Designing a minibinder for the twitching motility protein PilT

The target is PilT from Halobacteria, possibly a single domain of it: MRVVFDANGLMTPSQHNVDVFDEAERLIGGYDAVVPDAVVRELKALADKGDKDAAVGLRFAEERCEVVDTEPTHGDDAVVETAEATEGDSAVVTNDAKLKDRLLERNVPVLYLRQKNRLEAEYP

The starting binder has this sequence: QEEEEEEEEEEELERRFRRQVEIFGFSIRVNLEEKGVEEEEIEERYEEFRRRIEEMESQEEQIEYMRELLEKYDYGEHATRQFENIERVRRQ

Modelled complex:
Amino acid sequence: MRVVFDANGLMTPSQHNVDVFDEAERLIGGYDAVVPDAVVRELKALADKGDKDAAVGLRFAEERCEVVDTEPTHGDDAVVETAEATEGDSAVVTNDAKLKDRLLERNVPVLYLRQKNRLEAEYP
Amino acid sequence: QEEEEEEEEEEELERRFRRQVEIFGFSIRVNLEEKGVEEEEIEERYEEFRRRIEEMESQEEQIEYMRELLEKYDYGEHATRQFENIERVRRQ
């Protein structure tokens, strides 16, 4: 099982004091953490503007995730491509309601922040 | 049953604590990068932080070490906030 992380998902640990990696394991079991390169670039751009939660998120991407190359340069599109390109089951960590809807339409489970203190899973 | 539930809860709290300490360490790195400290020095100080955390026998020692770091150095508000989160979780 793979879990694909969006930029706001990787920012969640320092923003809200929620361990999204541990929460993902709680919800779906063992997994490989993956992040599209477009998301890494998005985090870097935010960090360059002084967003410290993004700077921490970038460290998590670099140290805890496998970075994968994608054709889309926009983060949302890259996340969808990555989730669909994975053989076997995949899920996505994101707090973006529009991206969540796109993923559910494509039969991809979504893990998202609920009540600022935990992740919850929504299945297609 | 009761004993298993307490063990699982303790393991979750320990994993959460370790993650929060990792975030605190990243916050220190971010602060040093903002100050223009050379990457080699940042790596040395970060690895010293990780080494000291690993050598300590208890969370209480680790919390005191992080508190001492914040008292000795100005690592900024982000690192301070992460430390406050660590203290809050420890009390739970």

All structures and binding outcomes here are computed predictions, not measurements.

Trial 1. Predicted status of E22L, I23R and S27V, all in binder helix 1: affinity greatly diminished versus the starting design. The variant has no reliable pose. Beforehand, E22 forms a salt bridge with target R64, I23 rests against target P13, S14 and F60, and S27 grazes target V56. Losing a charge pair or putting charge beside F60 could hurt, but the effects are not separated.

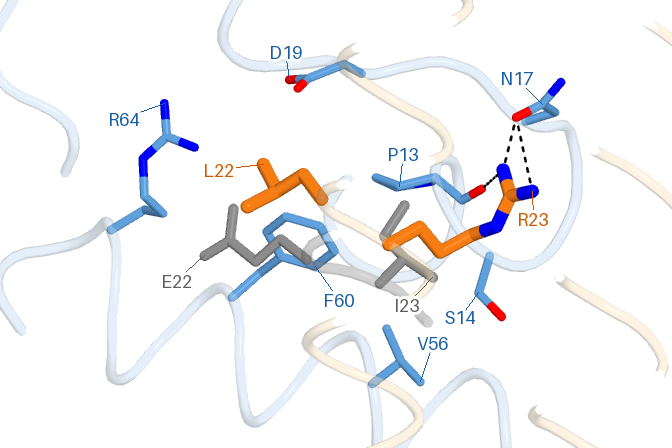
I23R and E22L near target P13, S14, F60 and R64, with old side chains gray, new ones orange and target residues blue. Here and below, any dashes link polar atoms that lie close in one sampled model; the discussion ignores those that don't recur across predictions.

Trial 2. In terms of predicted binding, R15W, E22Y and E33D together are a large step backward from the running best. No dependable pose emerges. The original helix 1 residues form salt bridges with target D22, R64 and R59, respectively. The aromatics remove two of these charges and aspartate shortens the reach of the third.

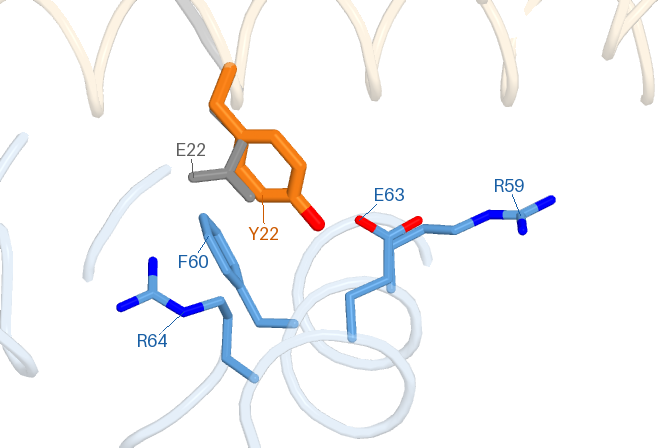
E22Y, overlaid on the earlier design's pose, near target R59, F60, E63 and R64.

Trial 3. With R19K, F26H and E33L, binding to the target drops sharply, per model. The binder's placement becomes uncertain. R19 ordinarily pairs with target D19, E33 pairs with target R59, and F26 lies across target V56, R59, F60 and E63. A more polar histidine may suit that patch poorly, though any of the three could be responsible.

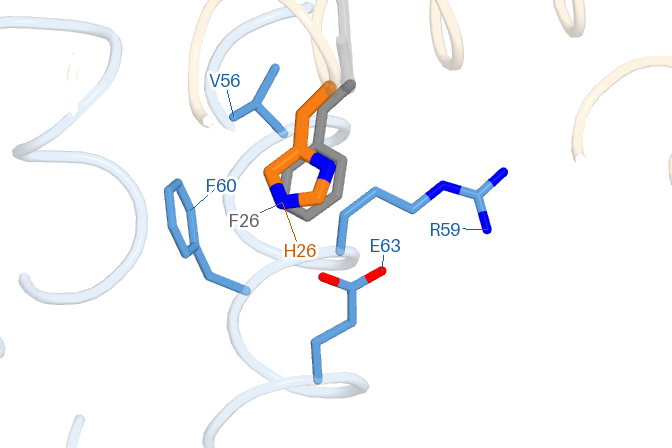
F26H beside target V56, R59, F60 and E63.

Trial 4. R16L, applied to helix 1, yields a much tighter predicted binder and becomes the running best. Arginine only brushes target N17, and leucine brushes N17 and D19 in the same loop. Such light contacts do not explain the gain. Leucine may simply fit better than a long, charged side chain.

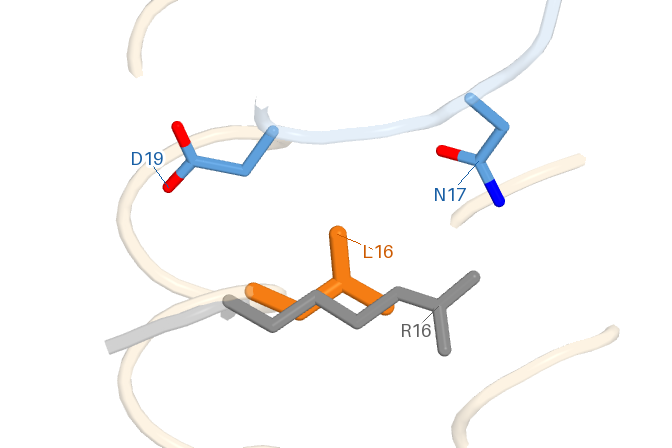
R16L beside target N17 and D19.

Trial 5. Predicted status of E34D, Q82E and R88I: affinity greatly diminished versus the running best. D34 keeps the salt bridge to target K52. In helix 4, position 82 shifts its light contact from target S14 to N17, and position 88 loses touch with N17. Binder H78 and R81 gain hydrogen bonds to target S14, so the contacts offer no clear cause.

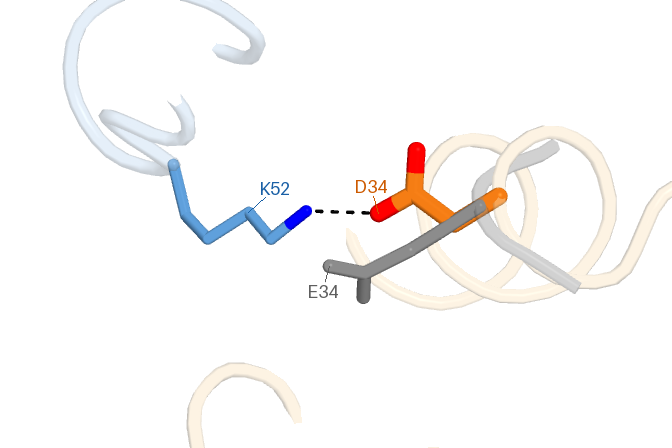
E34D beside target K52.

Trial 6. In terms of predicted binding, F26K is a major step backward from the running best. The model cannot place this variant with confidence. Phenylalanine covers target V56, F60 and parts of R59 and E63, all helical residues. Lysine probably cannot replace that broad nonpolar face, and it brings positive charge close to R59.

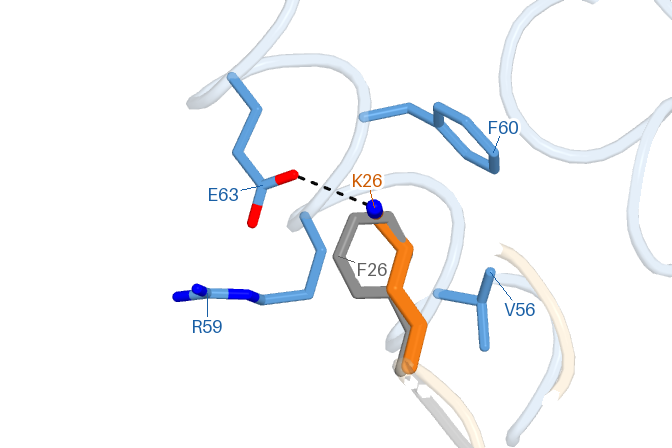
F26K among target V56, R59, F60 and E63.

Trial 7. With R29A, binding to the target rises, per model, giving a new running best. The helix 1 arginine presses against target R59, whereas alanine only skims it. Binder R19 also gains contact with target F21. Relief of repulsion between two positive charges is the likely benefit.

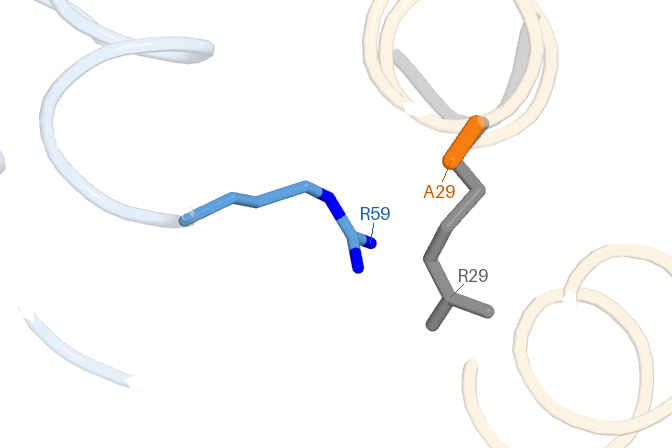
R29A beside target R59.

Trial 8. E43A, applied to helix 2, yields a predicted binder about equivalent to the running best and is not kept. Neither side chain makes steady contact with the target, which probably explains the indifference.

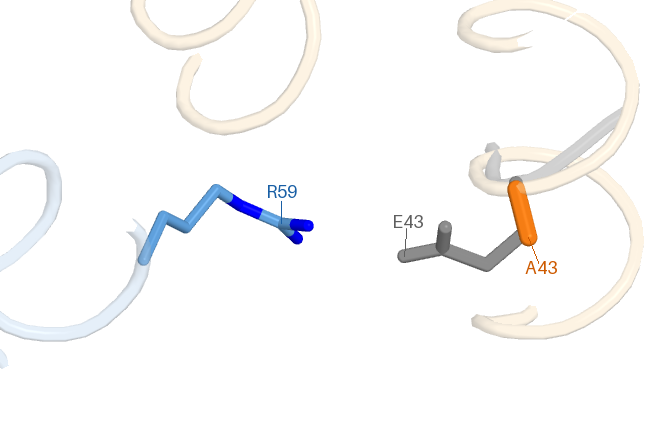
E43A with target R59.

Trial 9. Predicted status of A29E: affinity roughly retained from the running best. Glutamate turns a glancing contact with target R59 into a salt bridge, yet alanine stays. Removing the repulsion at position 29 seems to matter more than adding an attraction, perhaps because water competes for the charged pair.

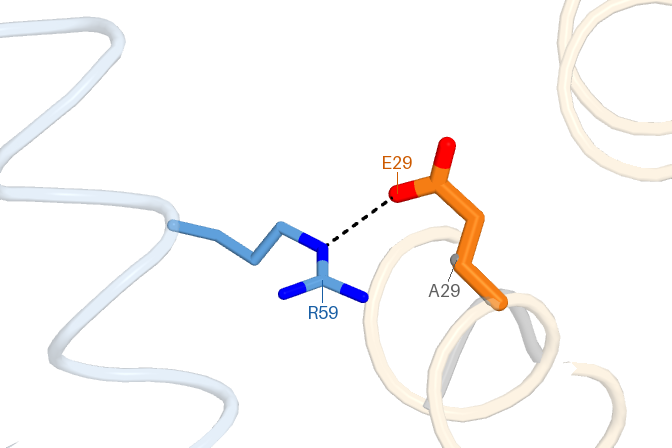
A29E beside target R59.

Trial 10. In terms of predicted binding, R19K, E22Y and I23L are a large step backward from the running best. No trustworthy pose remains. All three original residues touch target F60, while R19 and E22 also pair with target D19 and R64. Even the conservative replacements alter side-chain shape in this cluster, but none can be singled out.

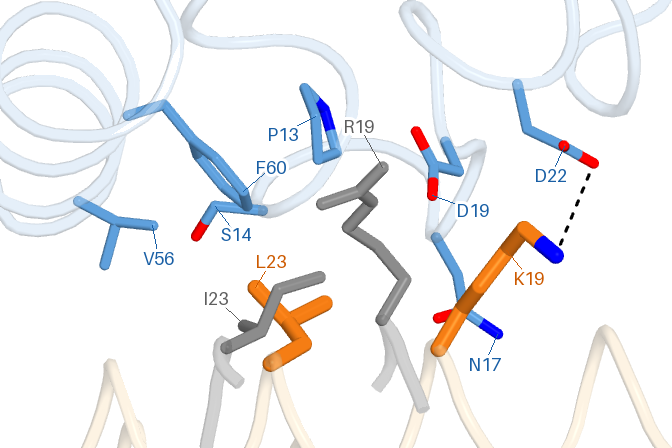
I23L and R19K near target P13, S14, D19 and F60.

Trial 11. With Q82K, binding to the target drops steeply, per model. Lysine keeps glutamine's hydrogen bond to the backbone of target S14 and adds packing there. Elsewhere, binder R15 and R19 lose their packing against target D22 and F21. The helix 4 mutation may shift how helix 1 sits. Since Q82E also belongs to a losing variant, this site may prefer a neutral residue.

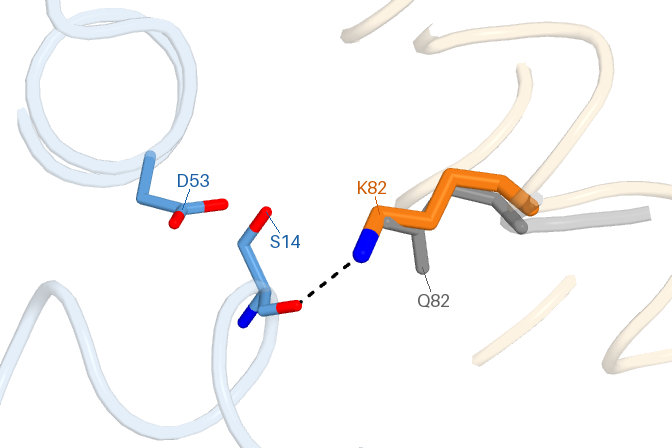
Q82K near target S14 and D53.

Trial 12. S27V, applied alone, yields a far looser predicted binder. The pose is no longer reliable, although serine makes only marginal contact with target V56. A branched side chain may crowd this spot or disturb helix 1. This mutation might therefore be enough to account for trial 1.

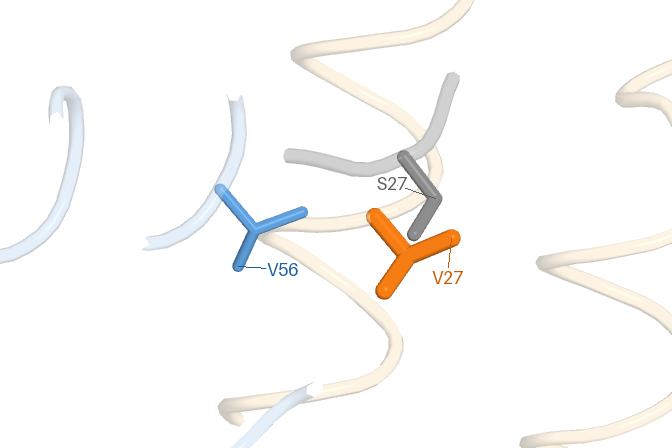
S27V beside target V56.

Trial 13. Predicted status of R19K, E33D and E43R: affinity greatly diminished versus the running best. Lysine still touches target D19 but loses arginine's salt bridge to it and its packing against target F21 and F60. Position 33 stays in light contact with target R59, and position 43 still has no steady partner. Other binder residues gain contacts, including a salt bridge from E39 to target R59. R19K is the likeliest cause, though it is not tested alone.

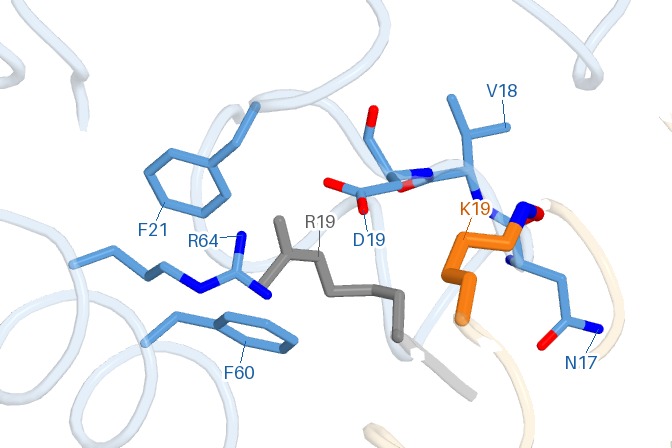
R19K near target D19, F21, F60 and R64.

Trial 14. In terms of predicted binding, H78Y is an improvement over the running best and is carried forward. The helix 4 histidine lies against target K52 and hydrogen-bonds to target D53. Tyrosine keeps both contacts, reaches target V56 and adds a hydrogen bond to target S14. Its larger ring and hydroxyl appear well suited to this partly polar, partly nonpolar site.

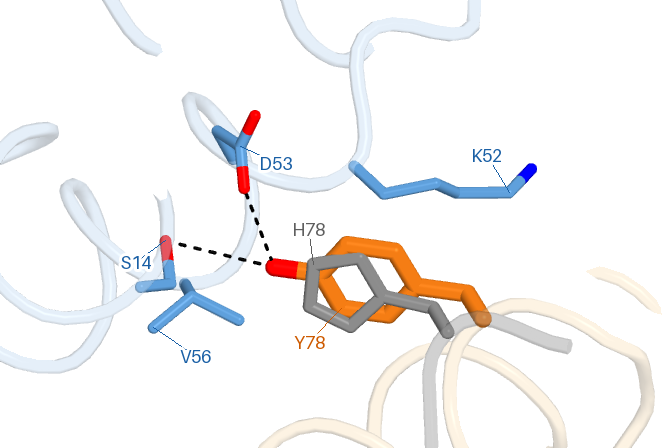
H78Y among target S14, K52, D53 and V56.

Trial 15. With E44R, binding to the target holds about steady, per model, and the running best is unchanged. This helix 2 position has no lasting target contact with either residue, so the charge reversal probably has little to act on.

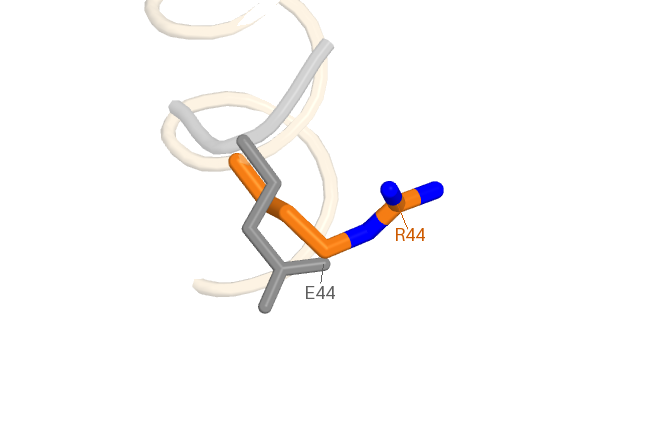
E44R, with no target residue near enough to be drawn.

Trial 16. R15D, V30T and N85D, applied together, yield a much looser predicted binder. D15 replaces a salt bridge to target D22 with two neighboring negative charges. T30 loosens the packing against target A55, and D85 loosens that against target N17. The charge reversal is an obvious suspect, but all three could contribute.

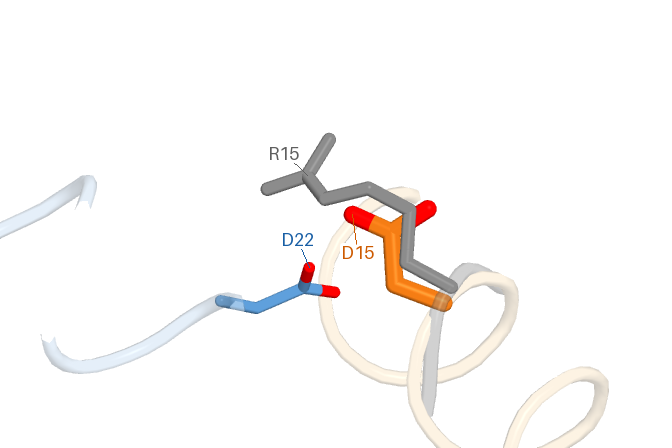
R15D beside target D22.

Trial 17. Predicted status of E12R, I23T and R90Y: affinity improved over the running best, which this variant replaces. Position 12 escapes the like charges of target D22 and E23, but trades a salt bridge with target R118 for packing against it, positive beside positive. The smaller T23 keeps target S14 and F60 while releasing P13. Position 90 makes no steady contact before or after. Binder L16 now packs against target V18 and D19, and binder Q20 hydrogen-bonds to the backbone of target P13. Helix 1 may be seated better, though no single mutation can take the credit.

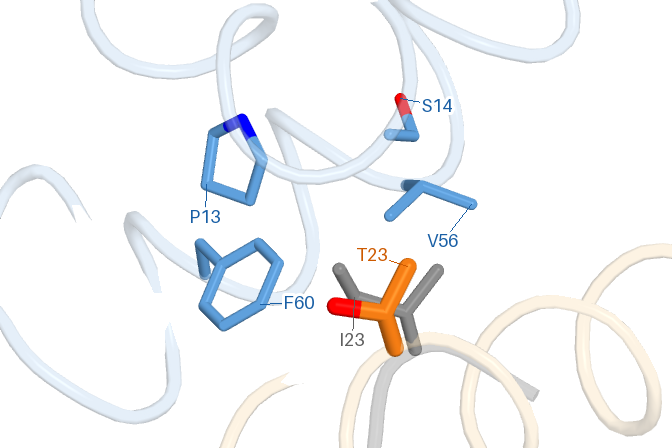
I23T near target P13, S14, V56 and F60.

Trial 18. In terms of predicted binding, R19Q, S27D and E43D are a large step backward from the running best. Glutamine hydrogen-bonds to target R64, but gives up the salt bridge to target D19 and the contact with F21. D27 and D43 only graze target V56 and R59, as their predecessors do. Binder R12 and L16 lose their packing, and new salt bridges from binder E39 and R50 evidently do not compensate. Either R19Q or S27D could plausibly drive the decline.

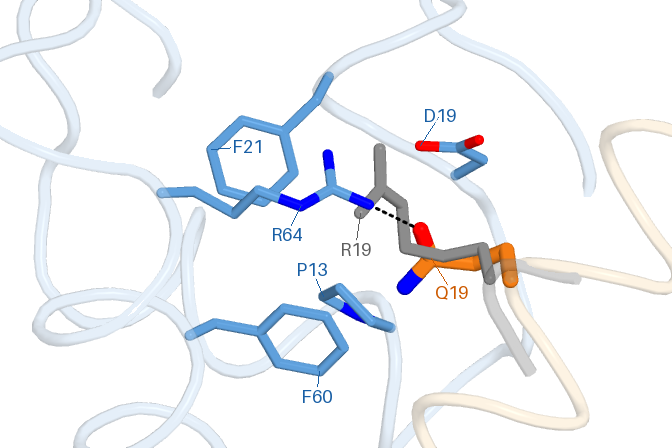
R19Q near target D19, F21, F60 and R64.

The best design overall comes from trial 17 and carries E12R, R16L, I23T, R29A, H78Y and R90Y. Its modelled interface is confident, and it is predicted to bind far better than the starting design: QEEEEEEEEEERLERLFRRQVETFGFSIAVNLEEKGVEEEEIEERYEEFRRRIEEMESQEEQIEYMRELLEKYDYGEYATRQFENIERVYRQ

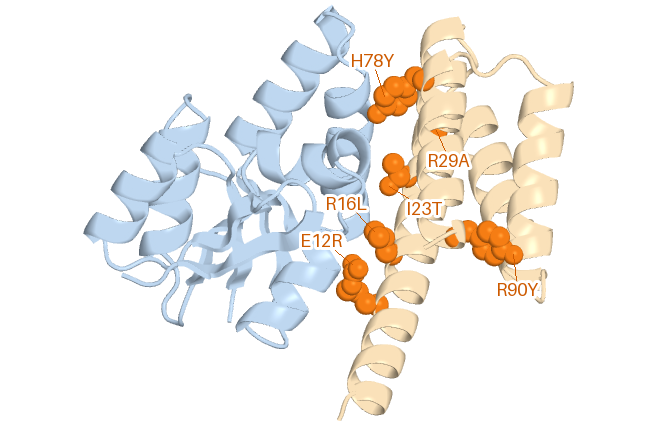
The final complex, with the target pale blue, the binder pale orange and side chains that differ from the start as orange spheres.

The predictions favor a binder whose helix 1 lays an aromatic F26 across target V56 and F60, with leucine at 16 against the target's V18 and D19 loop. Position 29 does best without positive charge facing target R59, and alanine suffices. In helix 4, they favor tyrosine at 78, spanning target S14, K52, D53 and V56, and glutamine at 82.

On evidence from combined mutations only, they also favor keeping binder R15 and R19 opposite target D22 and D19, and binder E22 and E33 opposite target R64 and R59. Threonine fits at 23, and Q20, V30, E34 and N85 complete the modelled interface. The clearest things to avoid are lysine at 26 or 82, valine at 27, and arginine at 16 or 29. An extra salt bridge need not improve predicted binding, and the single mutations at 43 and 44 make little difference.